Engineer: A tryptophan sits on one strand of our target, a DUF2147 domain-containing protein from Bacteroidota. The binder is an antibody Fv, with its heavy chain (HC) and light chain (LC) each numbered sequentially.

Target: MKKLFLAIFISGFSFQAIASFTDTLLTGTWKGTSICQIKSSPCHDEISVCHISKTDKEGIYRLIMNKMVNGVEEDMGVLDFTYDAVAGTLSYKDETHNAEWKFSIKGKTMDGTAIVKGQLYRIIKLTKEK

Starting Fv: VH: QVQLQESGPGLVAPSQSLSITCTVSGFSLSRATVNWVRQPPGKGLEWLGMILLGGDTSYNSALKSRLSISKDNSKSQVFLKMNSLHTDDTARYYCARQFLLPIDYWGQGTTVTVSS VL: DIVLTQSPASLSASVGETVTITCRASGNVGDDLAWYQQKQGKSPQLLVYYVFILEDGVPSRFSGSGSGTQYSLKINSLQPDDFGSYYCQHRRQHRYTFGGGTKLEIK

Folding the sequences together gives this model.
Amino acid sequence: MKKLFLAIFISGFSFQAIASFTDTLLTGTWKGTSICQIKSSPCHDEISVCHISKTDKEGIYRLIMNKMVNGVEEDMGVLDFTYDAVAGTLSYKDETHNAEWKFSIKGKTMDGTAIVKGQLYRIIKLTKEK
Amino acid sequence: QVQLQESGPGLVAPSQSLSITCTVSGFSLSRATVNWVRQPPGKGLEWLGMILLGGDTSYNSALKSRLSISKDNSKSQVFLKMNSLHTDDTARYYCARQFLLPIDYWGQGTTVTVSS
Amino acid sequence: DIVLTQSPASLSASVGETVTITCRASGNVGDDLAWYQQKQGKSPQLLVYYVFILEDGVPSRFSGSGSGTQYSLKINSLQPDDFGSYYCQHRRQHRYTFGGGTKLEIK
């Protein structure tokens, strides 16, 4: 009785604390740079602003990916990313076009890549605001 | 083998409502955005609106008051409704899958004629 | 909303020629620009995305370029299968806009 009761509370508490910490860590506004890796192209370095919100699906987060143009946010896309709690990553992949966005999260920093047709298109470095 | 197929009424009277169903296969609506685009005879493409993975919608601002897009993920269906039809709404109507920026797969379209 | 102005509206050219179609945006669209090809009586098909990346199966004689507000699609060494209509397209704030189109006809 005492062992089972304690195990249930510890497991429930640990699971809820991890889920709440992840939501708190990820949701909010992240800002930084998106550095073009294809220099002989019209691709240019940008200031990126990413707004992350949770969805009603566990482990799925909505990323509104914007850039700054003349001091104003311009919408670049809205994608629902999968969070891998073991790897500490947010990712979105379309296998039809061989395209992938992947971010590694460490505290209030997020480092990632956009790969399109197997070619590294952008390196993205974001810091959570406040 | 991604496929989209539109099914609509063909002929509709002015002032009535249009309903078109887009049935998809080869992908999940929970993981892709679907757009609606129309093309009047002999004219260009006009974007109508979209429905995102999570169910949020966005519409062409000029048509927003008359449009409604919804979906049923379990039936693999997306629905377009347009109210208060005019003869200018005569067009071929497409549903199309979006990956990131581009629309990569299109249905064959269905022609809707608005006439008395 | 952003307005895309394509030019020319129509173009006649011979097989083997090189043509350029332009798309001017009313505001900066960055690399959020795509091109679609529509052959007579068919659905549109994606041709180019992110300004310059060819969709799988598109011949290398097609190329896209531009930045800011000025964009171009170039078709080298025209083939019979290249005749049809071409549309530029961009996305901004969950909205899509198409250019007015360019009809490419055999001379």

Analyst: That tryptophan is target Trp101, which HC CDR-H3 touches. All structures and binding outcomes here are computed, and none has been measured.

Engineer: HC Asp56, in CDR-H2, has no lasting target contact. Is weaker binding predicted for HC Asp56Asn?

Analyst: No, comparable binding is predicted. Asparagine makes no lasting contact either, so the charge here seems unimportant. The starting design stays.

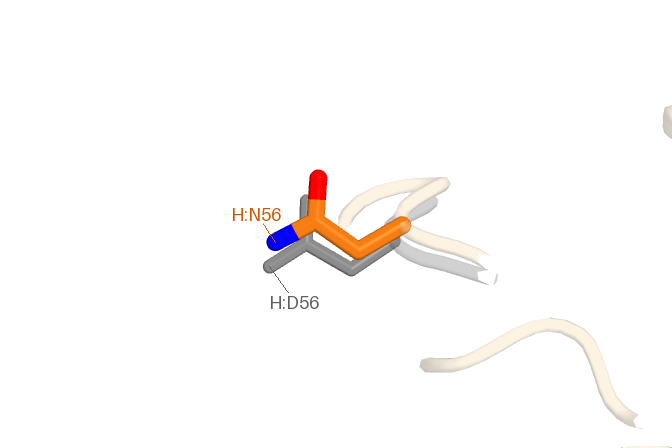
HC Asp56Asn, with no target residue near enough to draw; close-ups show old side chains in gray, new ones in orange and target residues in blue. Throughout, dashed lines are the polar contacts of just the one model drawn; the description keeps to bonds found in a majority of the models.

Engineer: HC Leu100, in CDR-H3, rests against target Leu79, Tyr92 and Trp101. If HC Leu100Trp were built, would it beat the starting design?

Analyst: Most likely, by the prediction, and it becomes the best design so far. The tryptophan contacts target Leu79, His97, Ala99 and Trp101 and hydrogen-bonds to Asp94. Its larger ring probably fills this greasy patch more fully.

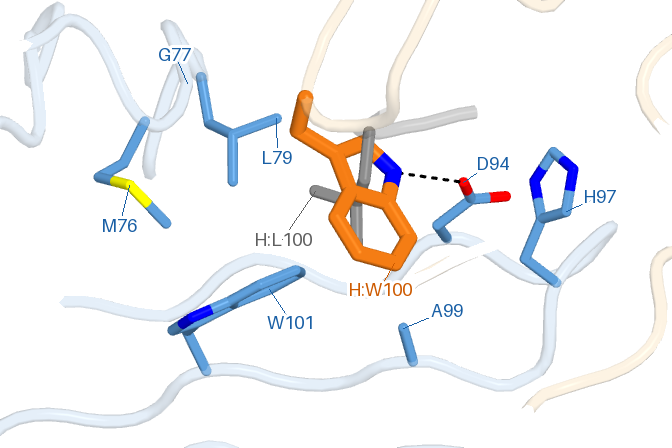
HC Leu100Trp among target Leu79, Asp94, His97 and Trp101.

Engineer: HC Arg31 pairs with target Asp80, and HC Leu53 touches target Val78. In CDR-L1, LC Asp31 and Asp32 form salt bridges with target Arg122 and Lys67, respectively. Does HC Arg31Lys + HC Leu53Arg + LC Asp31Pro + LC Asp32Arg weaken or strengthen the modelled grip?

Analyst: It is predicted to weaken it greatly, so it is dropped. No reliable bound arrangement emerges. Removing both acids and placing arginine near a lysine could be costly, but no single mutation can be blamed.

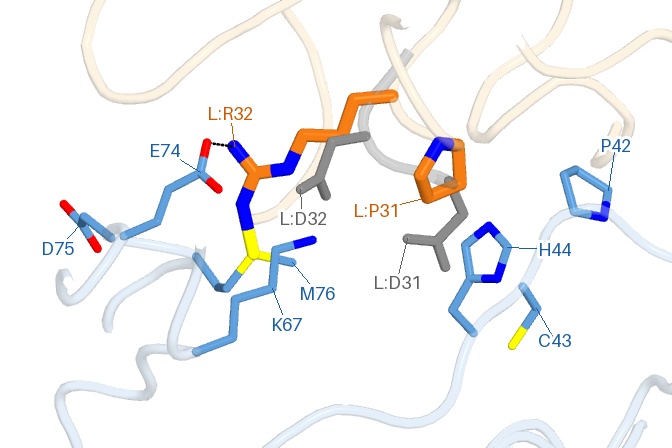
LC Asp31Pro + LC Asp32Arg near target Pro42, His44 and Lys67.

Engineer: HC Thr33, in CDR-H1, has no stable contact, while LC Asp32 has that Lys67 bridge. Is HC Thr33Tyr + LC Asp32Tyr expected to bind less well than the best design so far?

Analyst: No, similar binding is expected, and neither is kept. HC Tyr33 lies against target Val78 and hydrogen-bonds to its backbone, while LC Tyr32 touches target Met76. These gains may offset the lost bridge.

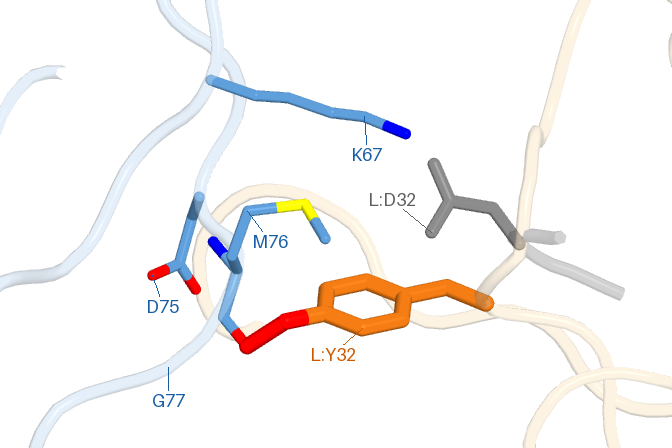
LC Asp32Tyr near target Lys67 and Met76.

Engineer: HC Arg31, in CDR-H1, bridges to target Asp80 but sits near the like-charged target Arg62. Would HC Arg31Ile come out ahead?

Analyst: Probably not; they are predicted to be even, so arginine stays. Isoleucine contacts target Arg62 and Val78, with a backbone hydrogen bond to Val78. Losing an attraction and a repulsion together may cancel out.

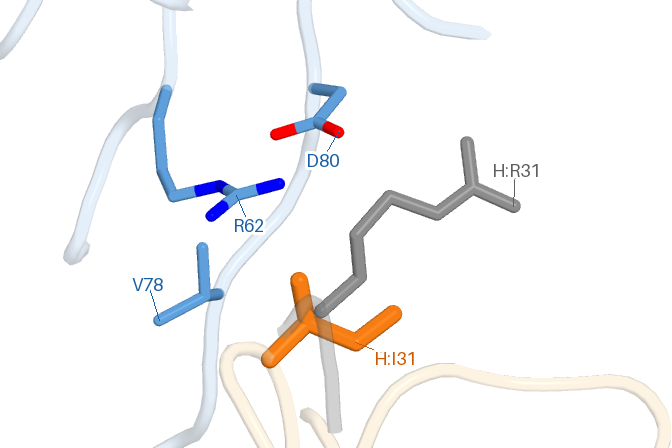
HC Arg31Ile beside target Arg62, Val78 and Asp80.

Engineer: HC Leu53, in CDR-H2, touches target Val78, and LC Tyr50, in CDR-L2, leans on target Tyr121. What does HC Leu53His + LC Tyr50Asp do to the computed grip?

Analyst: It is predicted to strengthen it, and both carry forward. The histidine reaches target Ile64 as well as Val78, and the aspartate hydrogen-bonds to Tyr121. LC Asp31 shifts its hydrogen bonding from target Tyr121 to His44. Either mutation could be responsible.

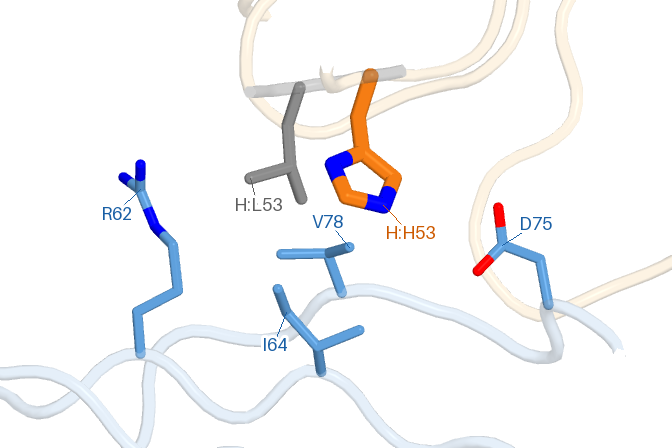
HC Leu53His near target Ile64 and Val78.

Engineer: HC Arg31 now presses against target Arg62 and Val78, still bridging to Asp80. Is weaker binding expected from HC Arg31Ile in this background?

Analyst: No, better binding is expected, and it is kept. Isoleucine touches Arg62 and Val78 without bringing a positive charge. Perhaps the repulsion matters more once the arginines are in contact, which would explain why the same mutation was neutral earlier.

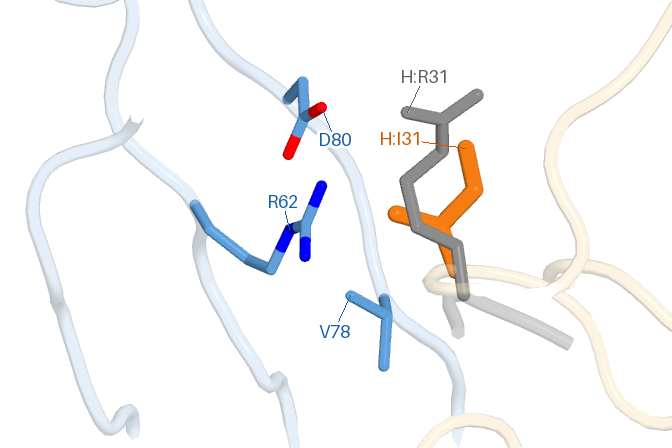
HC Arg31Ile with target Arg62, Val78 and Asp80.

Engineer: In CDR-L3, LC Arg91 grazes target Glu74 and Met76, and LC Arg92 touches target Val69 near the positive Lys67. HC Pro102 and LC Arg95 lack lasting contacts. Would HC Pro102Ser + LC Arg91Lys + LC Arg92Tyr + LC Arg95Val beat the best design so far?

Analyst: Most likely, as modelled, and all four carry forward. LC Lys91 bridges to target Glu74 and hydrogen-bonds to the Asp75 backbone. LC Tyr92 keeps the Val69 contact and hydrogen-bonds to target Asn70. The serine and valine make no lasting contact, and HC Trp100 loses its bond to target Asp94. Better-placed charge plausibly helps, though no mutation is isolated.

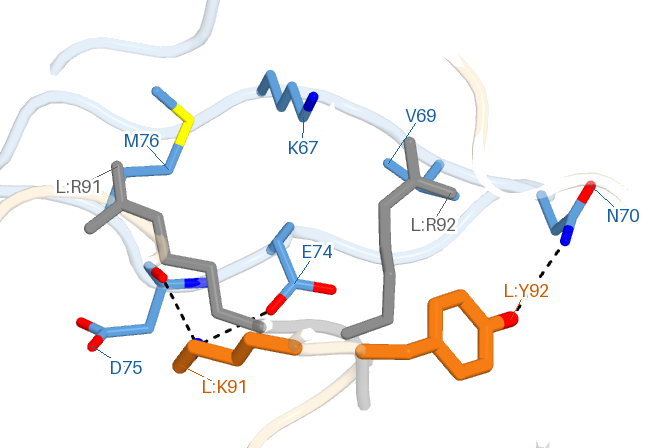
LC Arg91Lys + LC Arg92Tyr near target Lys67, Val69, Asn70 and Glu74.

Engineer: HC Phe99, in CDR-H3, lies against target His97. Does HC Phe99Tyr loosen or tighten the modelled grip?

Analyst: Neither; the predicted grip is essentially unchanged, and phenylalanine stays. Tyrosine makes the same contact, and its hydroxyl apparently finds no partner.

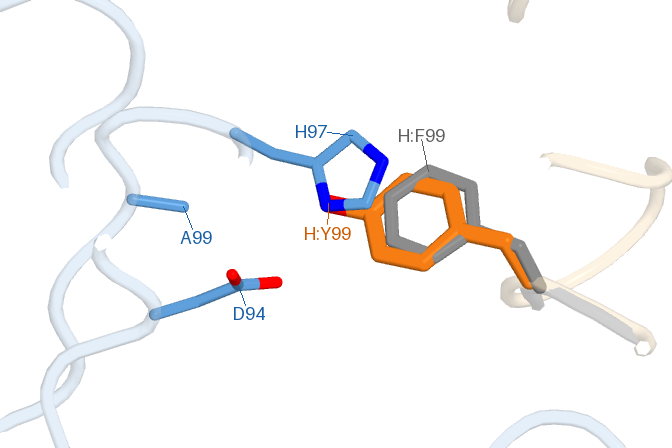
HC Phe99Tyr beside target His97.

Engineer: LC Asp50 hydrogen-bonds to target Tyr121. Is the reversion LC Asp50Tyr predicted to bind less well?

Analyst: No, comparable binding is expected, so aspartate stays. Tyrosine only brushes target Met76 and Tyr121, while HC Thr33 and His53 gain hydrogen bonds to target Asp75. This hints that HC His53 drove the earlier paired gain, although the background has since changed.

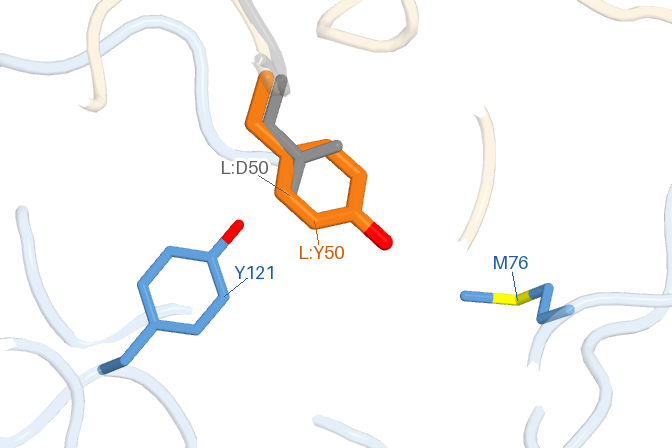
LC Asp50Tyr near target Met76 and Tyr121.

Engineer: LC Tyr92 contacts target Val69 and hydrogen-bonds to Asn70. If built, would LC Tyr92Leu do better?

Analyst: Probably not; the prediction is a tie, and tyrosine stays. Leucine keeps only the Val69 contact, so the hydrogen bond looks dispensable.

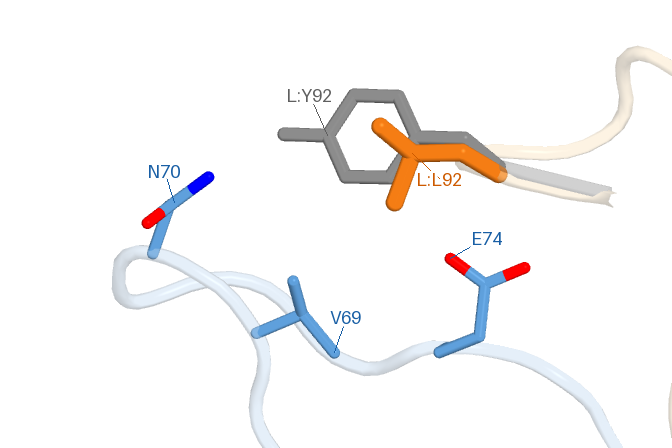
LC Tyr92Leu near target Val69 and Asn70.

Engineer: HC Gln98, in CDR-H3, hydrogen-bonds to target Asp75 and the Met76 backbone. LC Val51, in CDR-L2, touches target Pro42. Does HC Gln98Arg + LC Val51Ala weaken or strengthen the computed grip?

Analyst: Neither, by the prediction, and the pair is set aside. Arginine forms a salt bridge with Asp75, perhaps making up for the lost hydrogen bonds, and alanine still reaches Pro42.

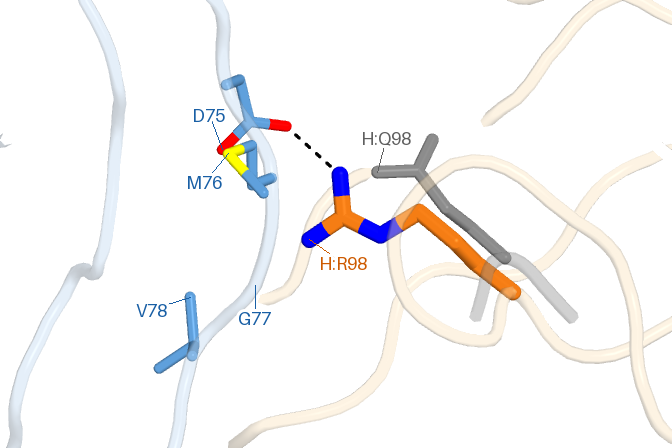
HC Gln98Arg near target Asp75 and Met76.

Engineer: HC Thr33 skims target Asp75, and HC Gln98 has those hydrogen bonds. LC Asp31 contacts target Pro42, Cys43 and His44 and bridges to Arg122, while LC Leu54 makes a backbone hydrogen bond with target Lys117. Is weaker binding predicted for HC Thr33Asn + HC Gln98Tyr + LC Asp31Ser + LC Leu54Tyr?

Analyst: Yes, weaker binding is predicted, so it is dropped. HC Asn33 hydrogen-bonds to Asp75, but HC Tyr98 keeps only the Met76 bond. LC Ser31 loses the bridge and hardly reaches the Pro42 loop, and LC Tyr54 merely grazes Lys117. Both mutants so far predicted to lose ground replace LC Asp31, which is suggestive, though neither changes it alone.

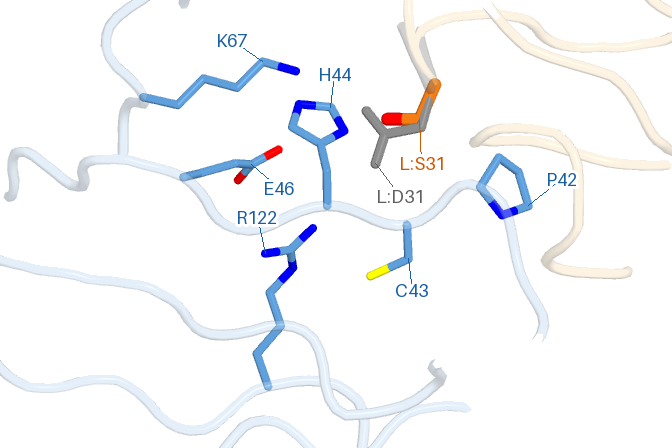
LC Asp31Ser near target Pro42, His44, Glu46 and Arg122.

Engineer: LC Asp32 bridges to target Lys67 but lies near the acidic target Glu46. Would LC Asp32Glu beat the best design so far?

Analyst: Probably not; they are modelled as even, and aspartate stays. Glutamate keeps the bridge and rests against Lys67, so either length seems to fit.

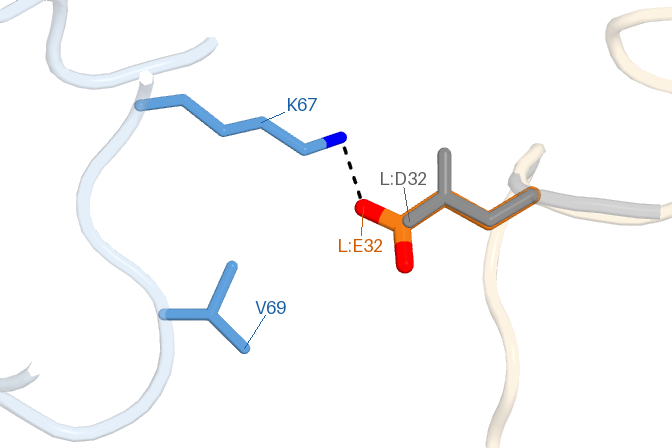
LC Asp32Glu beside target Lys67.

Engineer: HC Tyr105, in CDR-H3, just brushes target Thr96. What does HC Tyr105Gly do to the modelled grip?

Analyst: The predicted grip is essentially unchanged, and tyrosine stays. Glycine makes no lasting contact, suggesting the ring contributes little.

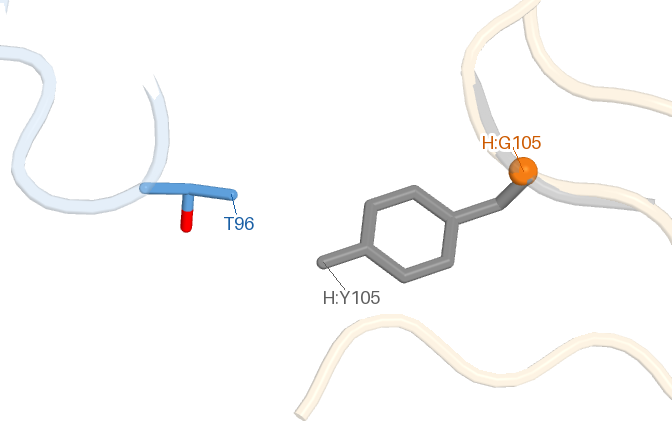
HC Tyr105Gly near target Thr96.

Engineer: Starting from that same light touch on Thr96, is HC Tyr105Phe expected to bind less well?

Analyst: No, similar binding is expected, so it is not adopted. Phenylalanine settles against Thr96, but this contact seems too peripheral to matter.

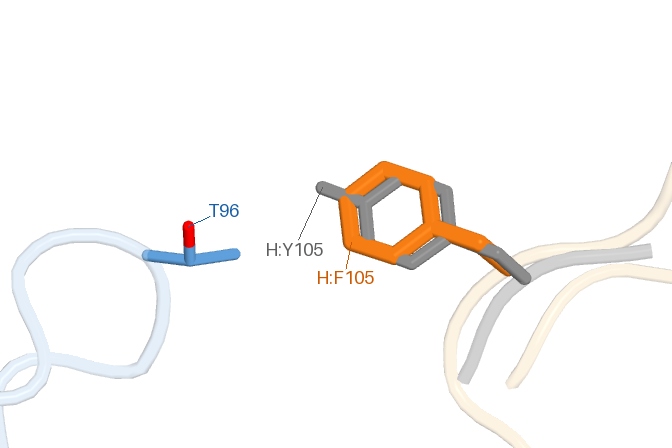
HC Tyr105Phe beside target Thr96.

Engineer: Which design is best overall?

Analyst: The one with HC Arg31Ile + Leu53His + Leu100Trp + Pro102Ser and LC Tyr50Asp + Arg91Lys + Arg92Tyr + Arg95Val. It is predicted to bind far better than the start, with a confidently modelled interface.

Its sequence: VH: QVQLQESGPGLVAPSQSLSITCTVSGFSLSIATVNWVRQPPGKGLEWLGMILHGGDTSYNSALKSRLSISKDNSKSQVFLKMNSLHTDDTARYYCARQFWLSIDYWGQGTTVTVSS VL: DIVLTQSPASLSASVGETVTITCRASGNVGDDLAWYQQKQGKSPQLLVYDVFILEDGVPSRFSGSGSGTQYSLKINSLQPDDFGSYYCQHKYQHVYTFGGGTKLEIK

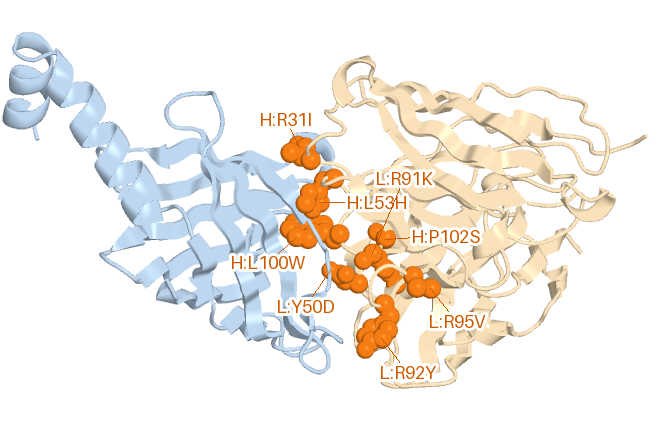
The final complex, with the target pale blue, the binder pale orange and side chains that differ from the start as orange spheres.

Engineer: What does this target want from a binder?

Analyst: The predictions favor a large aromatic at HC 100, against target Met65, Met76, Leu79 and Trp101. They favor isoleucine at HC 31 alongside histidine at HC 53, covering target Val78 and its neighbors. On the LC, the favored design has lysine at 91 for target Glu74, an uncharged bulky residue at 92 for Val69, and acids at 31 and 32 for Arg122 and Lys67, though 32 is more forgiving. HC 56 and 105 appear to offer little. The predictions argue for keeping positive charge away from target Arg62 and Lys67, and for caution in replacing LC Asp31.